User: Which surface of the target does this antibody Fv cover?

Model: It covers an exposed loop and the neighbouring strand and helices of a Helicobacter protein containing a FeoA-like ferrous iron transporter domain. The structures and binding outcomes are all predictions, with no measured affinities behind them.

User: Here is the target: MTLYEGIEGQTYKIIQIKTPDETLAHRLLSLGLTKDSQIFLERFSSNKATLAIQINHSKLALRDSEAQIIIVEPL

And the starting design: VH: QVQLQQSGAEVKKPGESLKISCEASGYNSTLSLIGWVRQMPGKGLEWMGIISIVQLYPRYSPPFQGQVTITADRSITTAYLEWSSLKASDTAMYYCARENLRYLEGGFGPWGQGTLVTVSS VL: DIQMTQSPDSLAVSLGERATINCESSQTLSRYPFFEADKAWYQQKPGQPPKLLISWVSNLASGVPDRFSGSGSGTSFTLTISSLQAEDVAVYYCQQDYGYIITFGQGTRLEIK

Co-folded model of the target and the binder:
């Protein structure tokens, strides 16, 4: 499943990031979104264009298009 | 399941423009990464490039960078391959293929049926 | 960049016998930021698109008969058909994926002897 299909208040394990955009891939990696990392889906914006997540004790905002390339599984 | 439907065969003259299409339909078609492959008559497979439908971001194989344009329309989950000025050497079969979205399986499938492009005077 | 060389270029094998096709890459791809390089095999029959047989060196794709198998390590990997059937007459391509830059081998034509 993608992170965008996730449920608010749930934690997921990252499986992979599927993008040919090498710059985006490196940016997400540098933020700690690596294989087997845990990501907490805190909240979607009202229009679901963005979502708040927590990883490695940090809060981050992701765009909907970024959440759709992050492949996860439930914990 | 995802299916790929390509546009029909084309007969063109050198110097003409062309845009061929590959429509992804079915489960999770918006998550498709669509690659384009050229096969010249009697020759092997050549990777041209790929596009993420959701990101609208292409990546080209070096020999094809600047030679073709890969675009997509997210709203109809369709990828495009475009030439601004065709050459006789562009005569080939063109396939699209989708990266396998099944967890940890890899590879490219399904494939489109192919679009034959013939460029002759 | 990466060159993929198949051997042999063509192969004739009797029905029921073993067929082996080798693929060699010019270098080992160990990592891309989010996945290891995928190594795959495709079958193509005349007038048809290619069909995925094997990914990740040895992972058999859904619906592919178990007479097909893959193996290999480093820069070398192999497709084996344990007992050749008439429907296996095709051209076979190896492939390596490095961050959505893909290189195919030149192809191996398999025929019935």
């Amino acid at each position: 499943m993608t992170l965008y299909e996730g449920i608010e208040g749930q934690t997921y394990k990252i499986i992979q990031i599927k993008t040919p955009d090498e710059t985006l891939a490196h940016r997400l990696l540098s933020l700690g979104l690596t294989k087997d990392s845990q990501i907490f889906l805190e909240r979607f914006s009202s229009n679901k264009a963005t979502l708040a997540i927590q990883i490695n004790h940090s809060k981050l905002a992701l765009r909907d298009s970024e959440a759709q390339i992050i492949i996860v599984e439930p914990l | 399941q995802v299916q790929l439907q390509q546009s029909g065969a084309e007969v063109k003259k050198p110097g003409e423009s062309l845009k061929i299409s590959c429509e992804a339909s079915g489960y999770n078609s918006t998550l498709s990464l669509i690659g384009w492959v050229r096969q010249m008559p009697g020759k092997g497979l050549e990777w041209m490039g790929i596009i993420s439908i959701v990101q609208l971001y292409p990546r080209y194989s070096p020999p094809f960078q600047g030679q073709v344009t890969i675009t997509a329309d997210r709203s109809i989950t369709t990828a495009y391959l475009e030439w601004s000025s065709l050459k006789a050497s562009d005569t080939a079969m063109y396939y699209c293929a989708r990266e396998n979205l099944r967890y940890l399986e890899g590879g490219f499938g399904p494939w489109g049926q192919g679009t034959l492009v013939t460029v002759s005077s | 960049d990466i060159q993929m060389t198949q051997s042999p270029d063509s192969l004739a094998v009797s029905l029921g016998e073993r067929a082996t096709i080798n693929c060699e890459s010019s270098q080992t791809l160990s990592r891309y930021p989010f996945f290891e390089a995928d190594k795959a095999w495709y079958q193509q029959k005349p007038g048809q698109p290619p069909k995925l047989l094997i990914s990740w060196v040895s992972n058999l794709a859904s619906g592919v008969p178990d007479r097909f198998s893959g193996s290999g390590s480093g820069t070398s990997f192999t497709l084996t058909i344990s007992s050749l059937q008439a429907e296996d007459v095709a051209v076979y391509y190896c492939q390596q994926d490095y961050g959505y830059i893909i290189t195919f081998g030149q192809g191996t034509r398999l025929e019935i002897k």

Model: Numbering runs sequentially along each chain. Binder residues carry HC (heavy chain) or LC (light chain), and unlabelled residues are the target's. Each round is compared with the baseline, the best design so far.

User: HC Arg59 rests on Pro20 and forms a salt bridge with Glu22. Would HC Arg59 to Lys hold the target more firmly?

Model: Yes, the prediction is firmer, and this becomes the baseline. Lysine keeps the positive charge and the Pro20 contact but loses the bridge, so the contacts don't explain the gain.

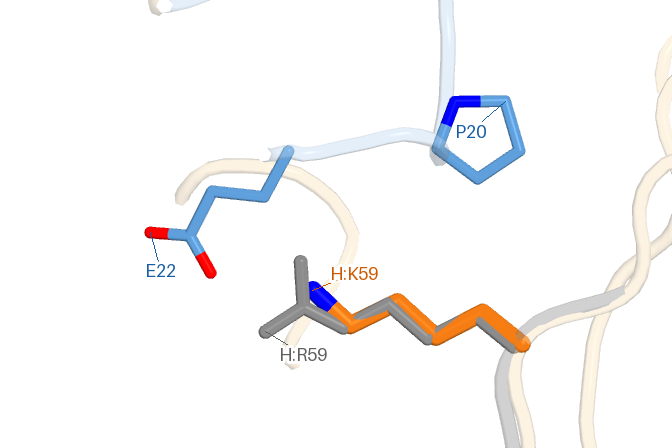
HC Arg59 to Lys beside Pro20 and Glu22, with the old side chain gray, the new one orange and target residues blue. The close-ups each come from a single predicted structure, whose polar contacts are dashed; only those that persist from model to model count as bonds in the text.

User: HC Leu31 lies against Thr2 and Gln68. Weaker or stronger with HC Leu31 to Asn?

Model: Neither, as modelled, so the baseline stands. Asparagine hydrogen-bonds to the Lys18 backbone, perhaps offsetting the lost packing.

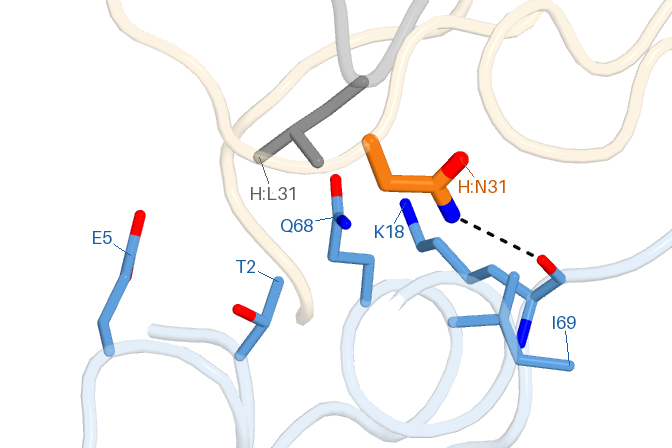
HC Leu31 to Asn near Thr2, Lys18 and Gln68.

User: HC Glu105 has no stable target contact. Is HC Glu105 to His enhancing, neutral or detrimental?

Model: Enhancing, by prediction, and it is carried forward. Histidine only grazes Lys18, but HC Arg102 gains packing and a salt bridge with Glu5, and HC Lys59 bridges to Glu22, while HC Tyr103 leaves Ile15. Removing a negative charge may let this CDR-H3 loop settle differently.

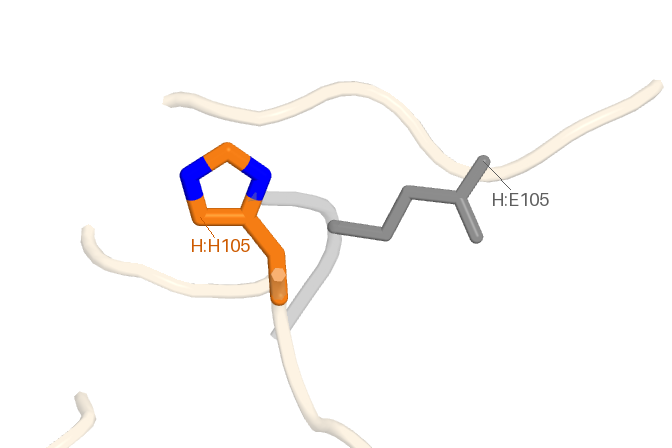
HC Glu105 to His, with no target residue close enough to draw.

User: LC Tyr100 sits against Thr19 and Pro20. Does LC Tyr100 to Met cost any binding?

Model: Yes, a large predicted loss, with no reliable docking arrangement. A flexible methionine probably cannot replace the flat ring against this loop.

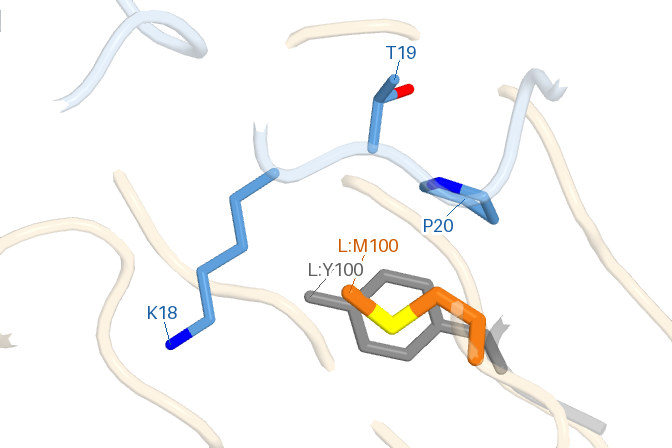
LC Tyr100 to Met beside Lys18, Thr19 and Pro20.

User: LC Phe35 just brushes Ile17. Would LC Phe35 to Arg tighten the grip?

Model: No, the computed grip is looser. Arginine forms a salt bridge with Glu8, but the binder sits differently, so the new charge pair may come at the expense of the overall fit.

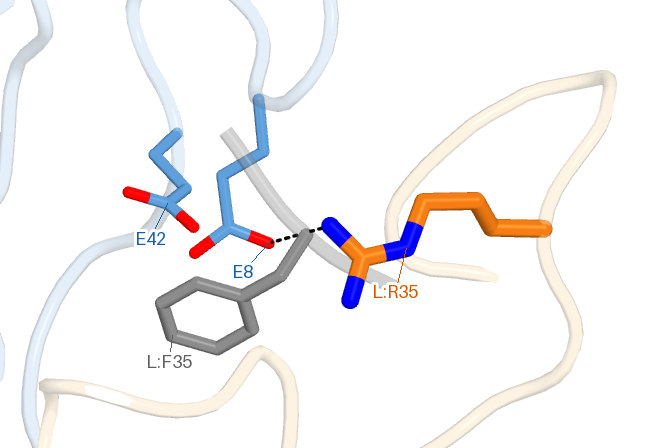
LC Phe35 to Arg with Glu8 and Glu42.

User: HC Asn100 hydrogen-bonds to Lys18 through its backbone. Weaker or stronger with HC Asn100 to Gln?

Model: Weaker, in the model. That bond survives and HC Leu33 gains contact with Lys18, but HC Leu101 leaves Lys18 and HC Arg102 loses Glu5. The longer side chain seems to disturb CDR-H3.

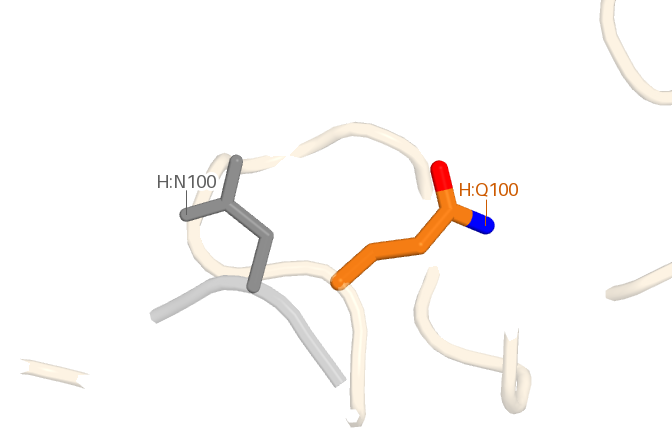
Close-up of HC Asn100 to Gln, without target residues in range.

User: HC Tyr57 covers Pro20 and Asp21, while LC Glu36 makes no lasting contact. How would you classify HC Tyr57 to Val with LC Glu36 to Gly?

Model: Strongly detrimental, by prediction, leaving no trustworthy bound structure. Losing the ring over Pro20 is a plausible cause, though this round cannot separate the substitutions.

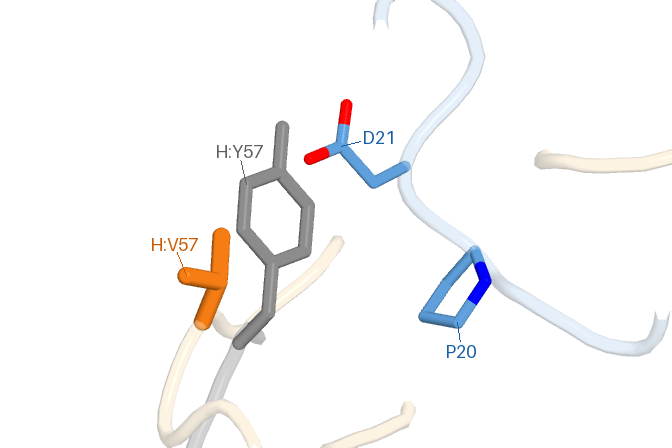
HC Tyr57 to Val beside Pro20 and Asp21.

User: LC Tyr32 leans on Glu22 and Ala25. Is there a cost to LC Tyr32 to Val?

Model: Yes, binding is expected to fall. Valine only skims His26, while HC Arg102 loses Glu5 and HC Leu104 loses Ile15. It is probably too short to brace the binder against this helix.

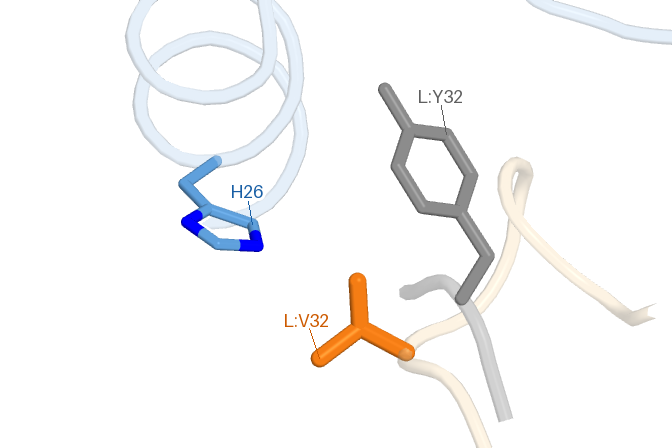
LC Tyr32 to Val near His26.

User: Would HC Tyr57 to Glu, replacing the ring on Pro20 and Asp21, give a firmer hold?

Model: No, the predicted hold is far weaker, and the binder has no dependable placement. Like valine, glutamate lacks an aromatic face for the proline, and it may also repel Asp21.

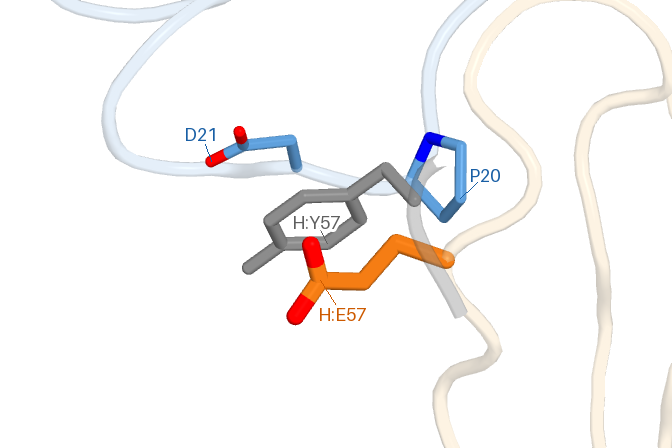
HC Tyr57 to Glu beside Pro20 and Asp21.

User: Back to the leucine on Thr2 and Gln68: weaker or stronger with HC Leu31 to Lys?

Model: Weaker, as computed. Lysine hydrogen-bonds to Gln68 but gives up the packing. Since asparagine is tolerated, the trouble may be length or charge rather than polarity itself.

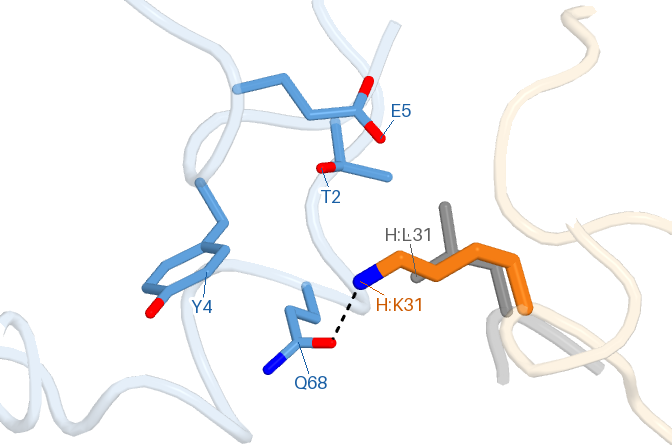
HC Leu31 to Lys among Thr2, Tyr4, Glu5 and Gln68.

User: HC Arg102 packs and pairs with Glu5, and LC Pro33 grazes His26. Where do you class HC Arg102 to Lys with LC Pro33 to Trp?

Model: Detrimental, in the prediction. Tryptophan reaches the hydrophobic Ile17 and Leu29, but lysine finds no stable partner. Losing Glu5 may outweigh the added packing.

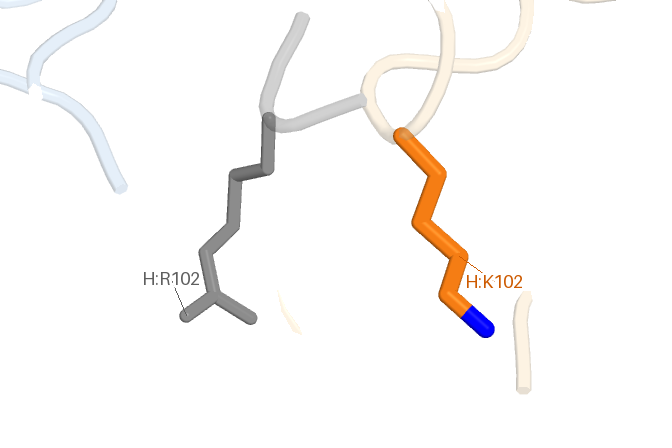
HC Arg102 to Lys, with no target residue near enough to show.

User: Does HC Arg102 to Lys alone, at that Glu5 contact, cost anything?

Model: Yes, the modelled loss is large. Lysine again has no lasting contact, suggesting that arginine's reach and broad guanidinium group matter beyond charge. The tryptophan apparently softens the loss in the previous round.

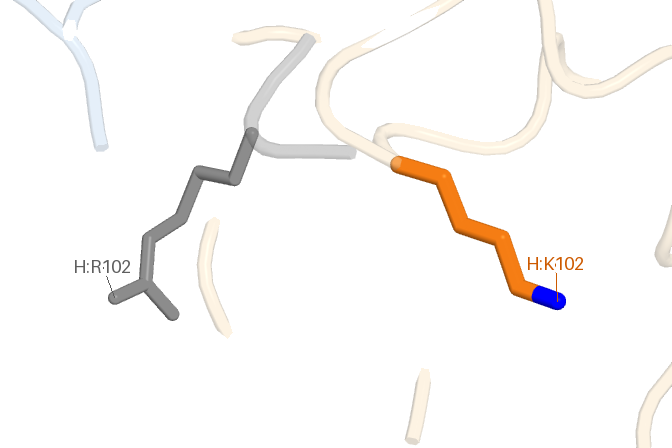
HC Arg102 to Lys as a single substitution, with no target residue drawn.

User: HC Lys59 touches Pro20 and bridges to Glu22, and LC Tyr100 meets Thr19 and Pro20. Would HC Lys59 to Leu with LC Tyr100 to Met bind more firmly?

Model: No, far less firmly by prediction, with no convincing complex. The methionine does this alone, so leucine's own effect is unknown.

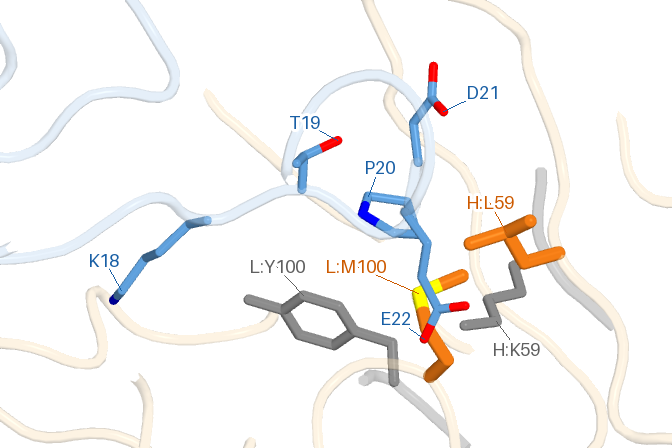
LC Tyr100 to Met and HC Lys59 to Leu along the stretch from Lys18 to Glu22.

User: HC Arg102 holds Glu5, and LC Tyr32 rests on Glu22 and Ala25. Weaker or stronger with HC Arg102 to Leu and LC Tyr32 to Phe?

Model: Much weaker, as modelled. Leucine shifts to Met1, phenylalanine makes no stable contact, and HC Leu33 leaves Pro20. Losing the salt bridge probably hurts, but the missing tyrosine hydroxyl could too.

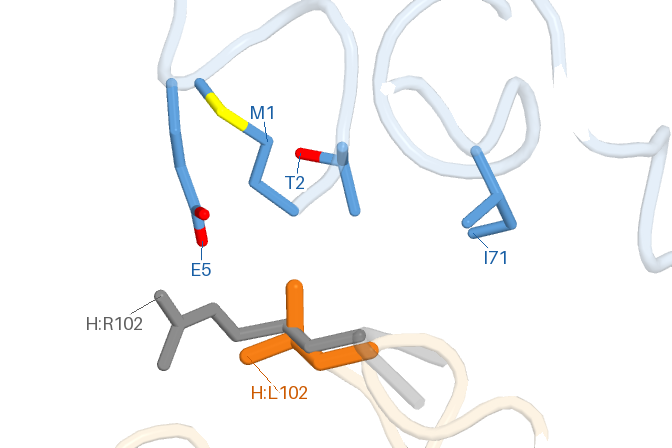
HC Arg102 to Leu near Met1, Thr2, Glu5 and Ile71.

User: HC Leu33 and HC Lys59 both touch Pro20, and the lysine pairs with Glu22. How do you rate HC Leu33 to Phe with HC Lys59 to Arg?

Model: Strongly detrimental, as computed, and the binding arrangement is uncertain. Restoring arginine undoes an earlier gain, and phenylalanine may crowd Pro20, but their shares are unresolved.

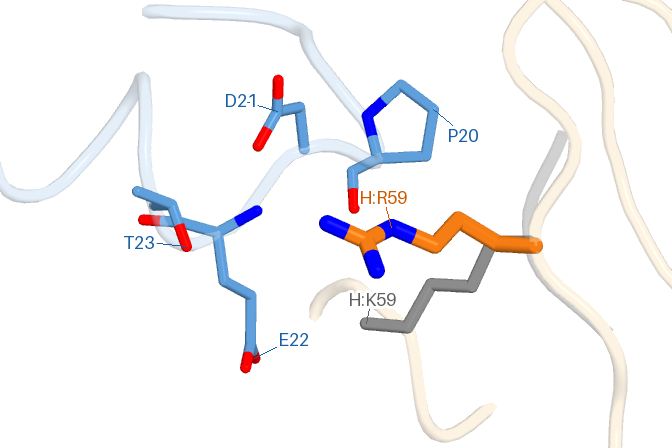
HC Lys59 to Arg near Pro20, Asp21, Glu22 and Thr23.

User: HC Leu33 rests on Pro20 and HC Leu104 on Ile15. Do HC Leu33 to Asp and HC Leu104 to Asp together cost binding?

Model: Yes, heavily in the prediction, and no credible docking emerges. Both put a carboxylate against a nonpolar surface, where shedding water is likely costly.

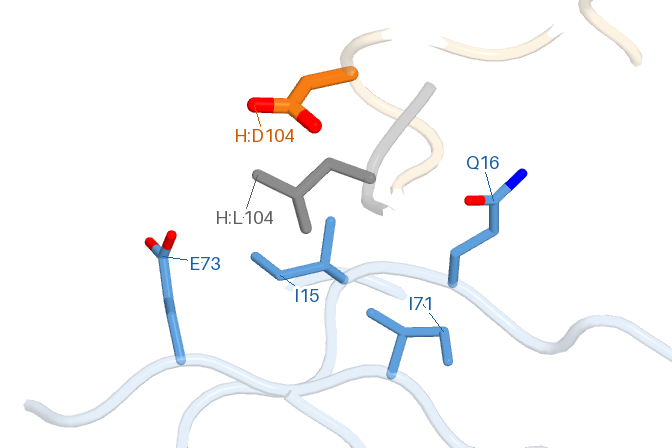
HC Leu104 to Asp near Ile15, Gln16, Ile71 and Glu73.

User: HC Val54 touches Gln68, and LC Phe34 nestles among the target's Ile17, Ala25, Leu29, Leu33 and Thr34. Would HC Val54 to Ser with LC Phe34 to Thr hold more firmly?

Model: No, the expected hold is far looser, with no reliable placement. Threonine probably leaves that largely hydrophobic patch unfilled, although the serine may contribute.

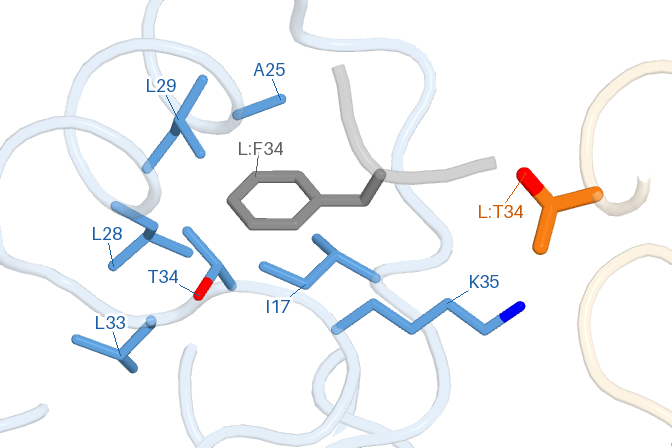
LC Phe34 to Thr facing the target's Ile17, Ala25, Leu29 and Leu33.

User: HC Tyr103 makes a backbone hydrogen bond to Lys18, and LC Glu36 has no stable contact. Weaker or stronger with HC Tyr103 to Arg and LC Glu36 to Gly?

Model: Stronger, by prediction, and both are kept. Arginine preserves the backbone bond, and glycine makes no lasting contact. LC Tyr100 gains Lys18, while HC Val54 leaves Gln68. A more positive binder may suit the target's acidic residues, but neither substitution can be credited alone.

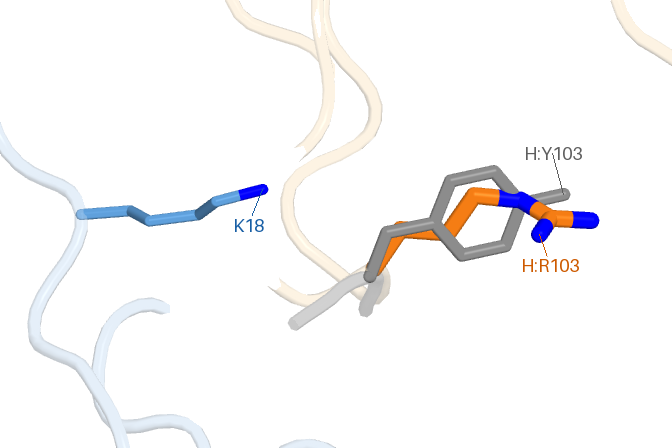
HC Tyr103 to Arg beside Lys18.

User: Which design comes out best overall?

Model: The one combining HC Arg59 to Lys, HC Glu105 to His, HC Tyr103 to Arg and LC Glu36 to Gly. Its predicted binding is far better than the starting design's, with moderate confidence in the interface.

Its sequence is: VH: QVQLQQSGAEVKKPGESLKISCEASGYNSTLSLIGWVRQMPGKGLEWMGIISIVQLYPKYSPPFQGQVTITADRSITTAYLEWSSLKASDTAMYYCARENLRRLHGGFGPWGQGTLVTVSS VL: DIQMTQSPDSLAVSLGERATINCESSQTLSRYPFFGADKAWYQQKPGQPPKLLISWVSNLASGVPDRFSGSGSGTSFTLTISSLQAEDVAVYYCQQDYGYIITFGQGTRLEIK

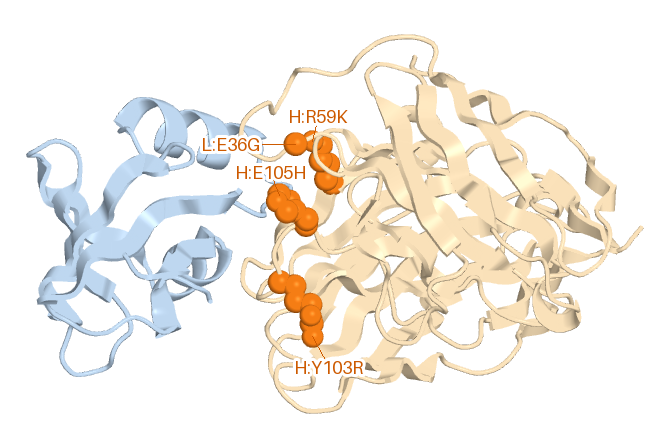
The whole final complex, with the target pale blue, the binder pale orange and side chains that differ from the start as orange spheres.

User: What does this target want from a binder?

Model: The predictions favor aromatic rings against the Pro20 loop, at HC Tyr57 and LC Tyr100, with HC Leu33 alongside and lysine over arginine at HC 59. Lys18 takes a salt bridge from HC Glu99 and backbone hydrogen bonds from HC Asn100 and HC Arg103. Glu5 prefers arginine at HC 102, and the Glu22 helix prefers tyrosine at LC 32. Nonpolar side chains appear to suit LC Phe34 on Leu29 and HC Leu104 on Ile15 and Ile71, though that evidence comes from paired substitutions.

The predictions argue against removing those rings, placing carboxylates on nonpolar patches, lengthening HC Asn100, or adding positive charge at HC 31 or LC 35. They favor dropping unpaired acidic side chains, most clearly at HC 105.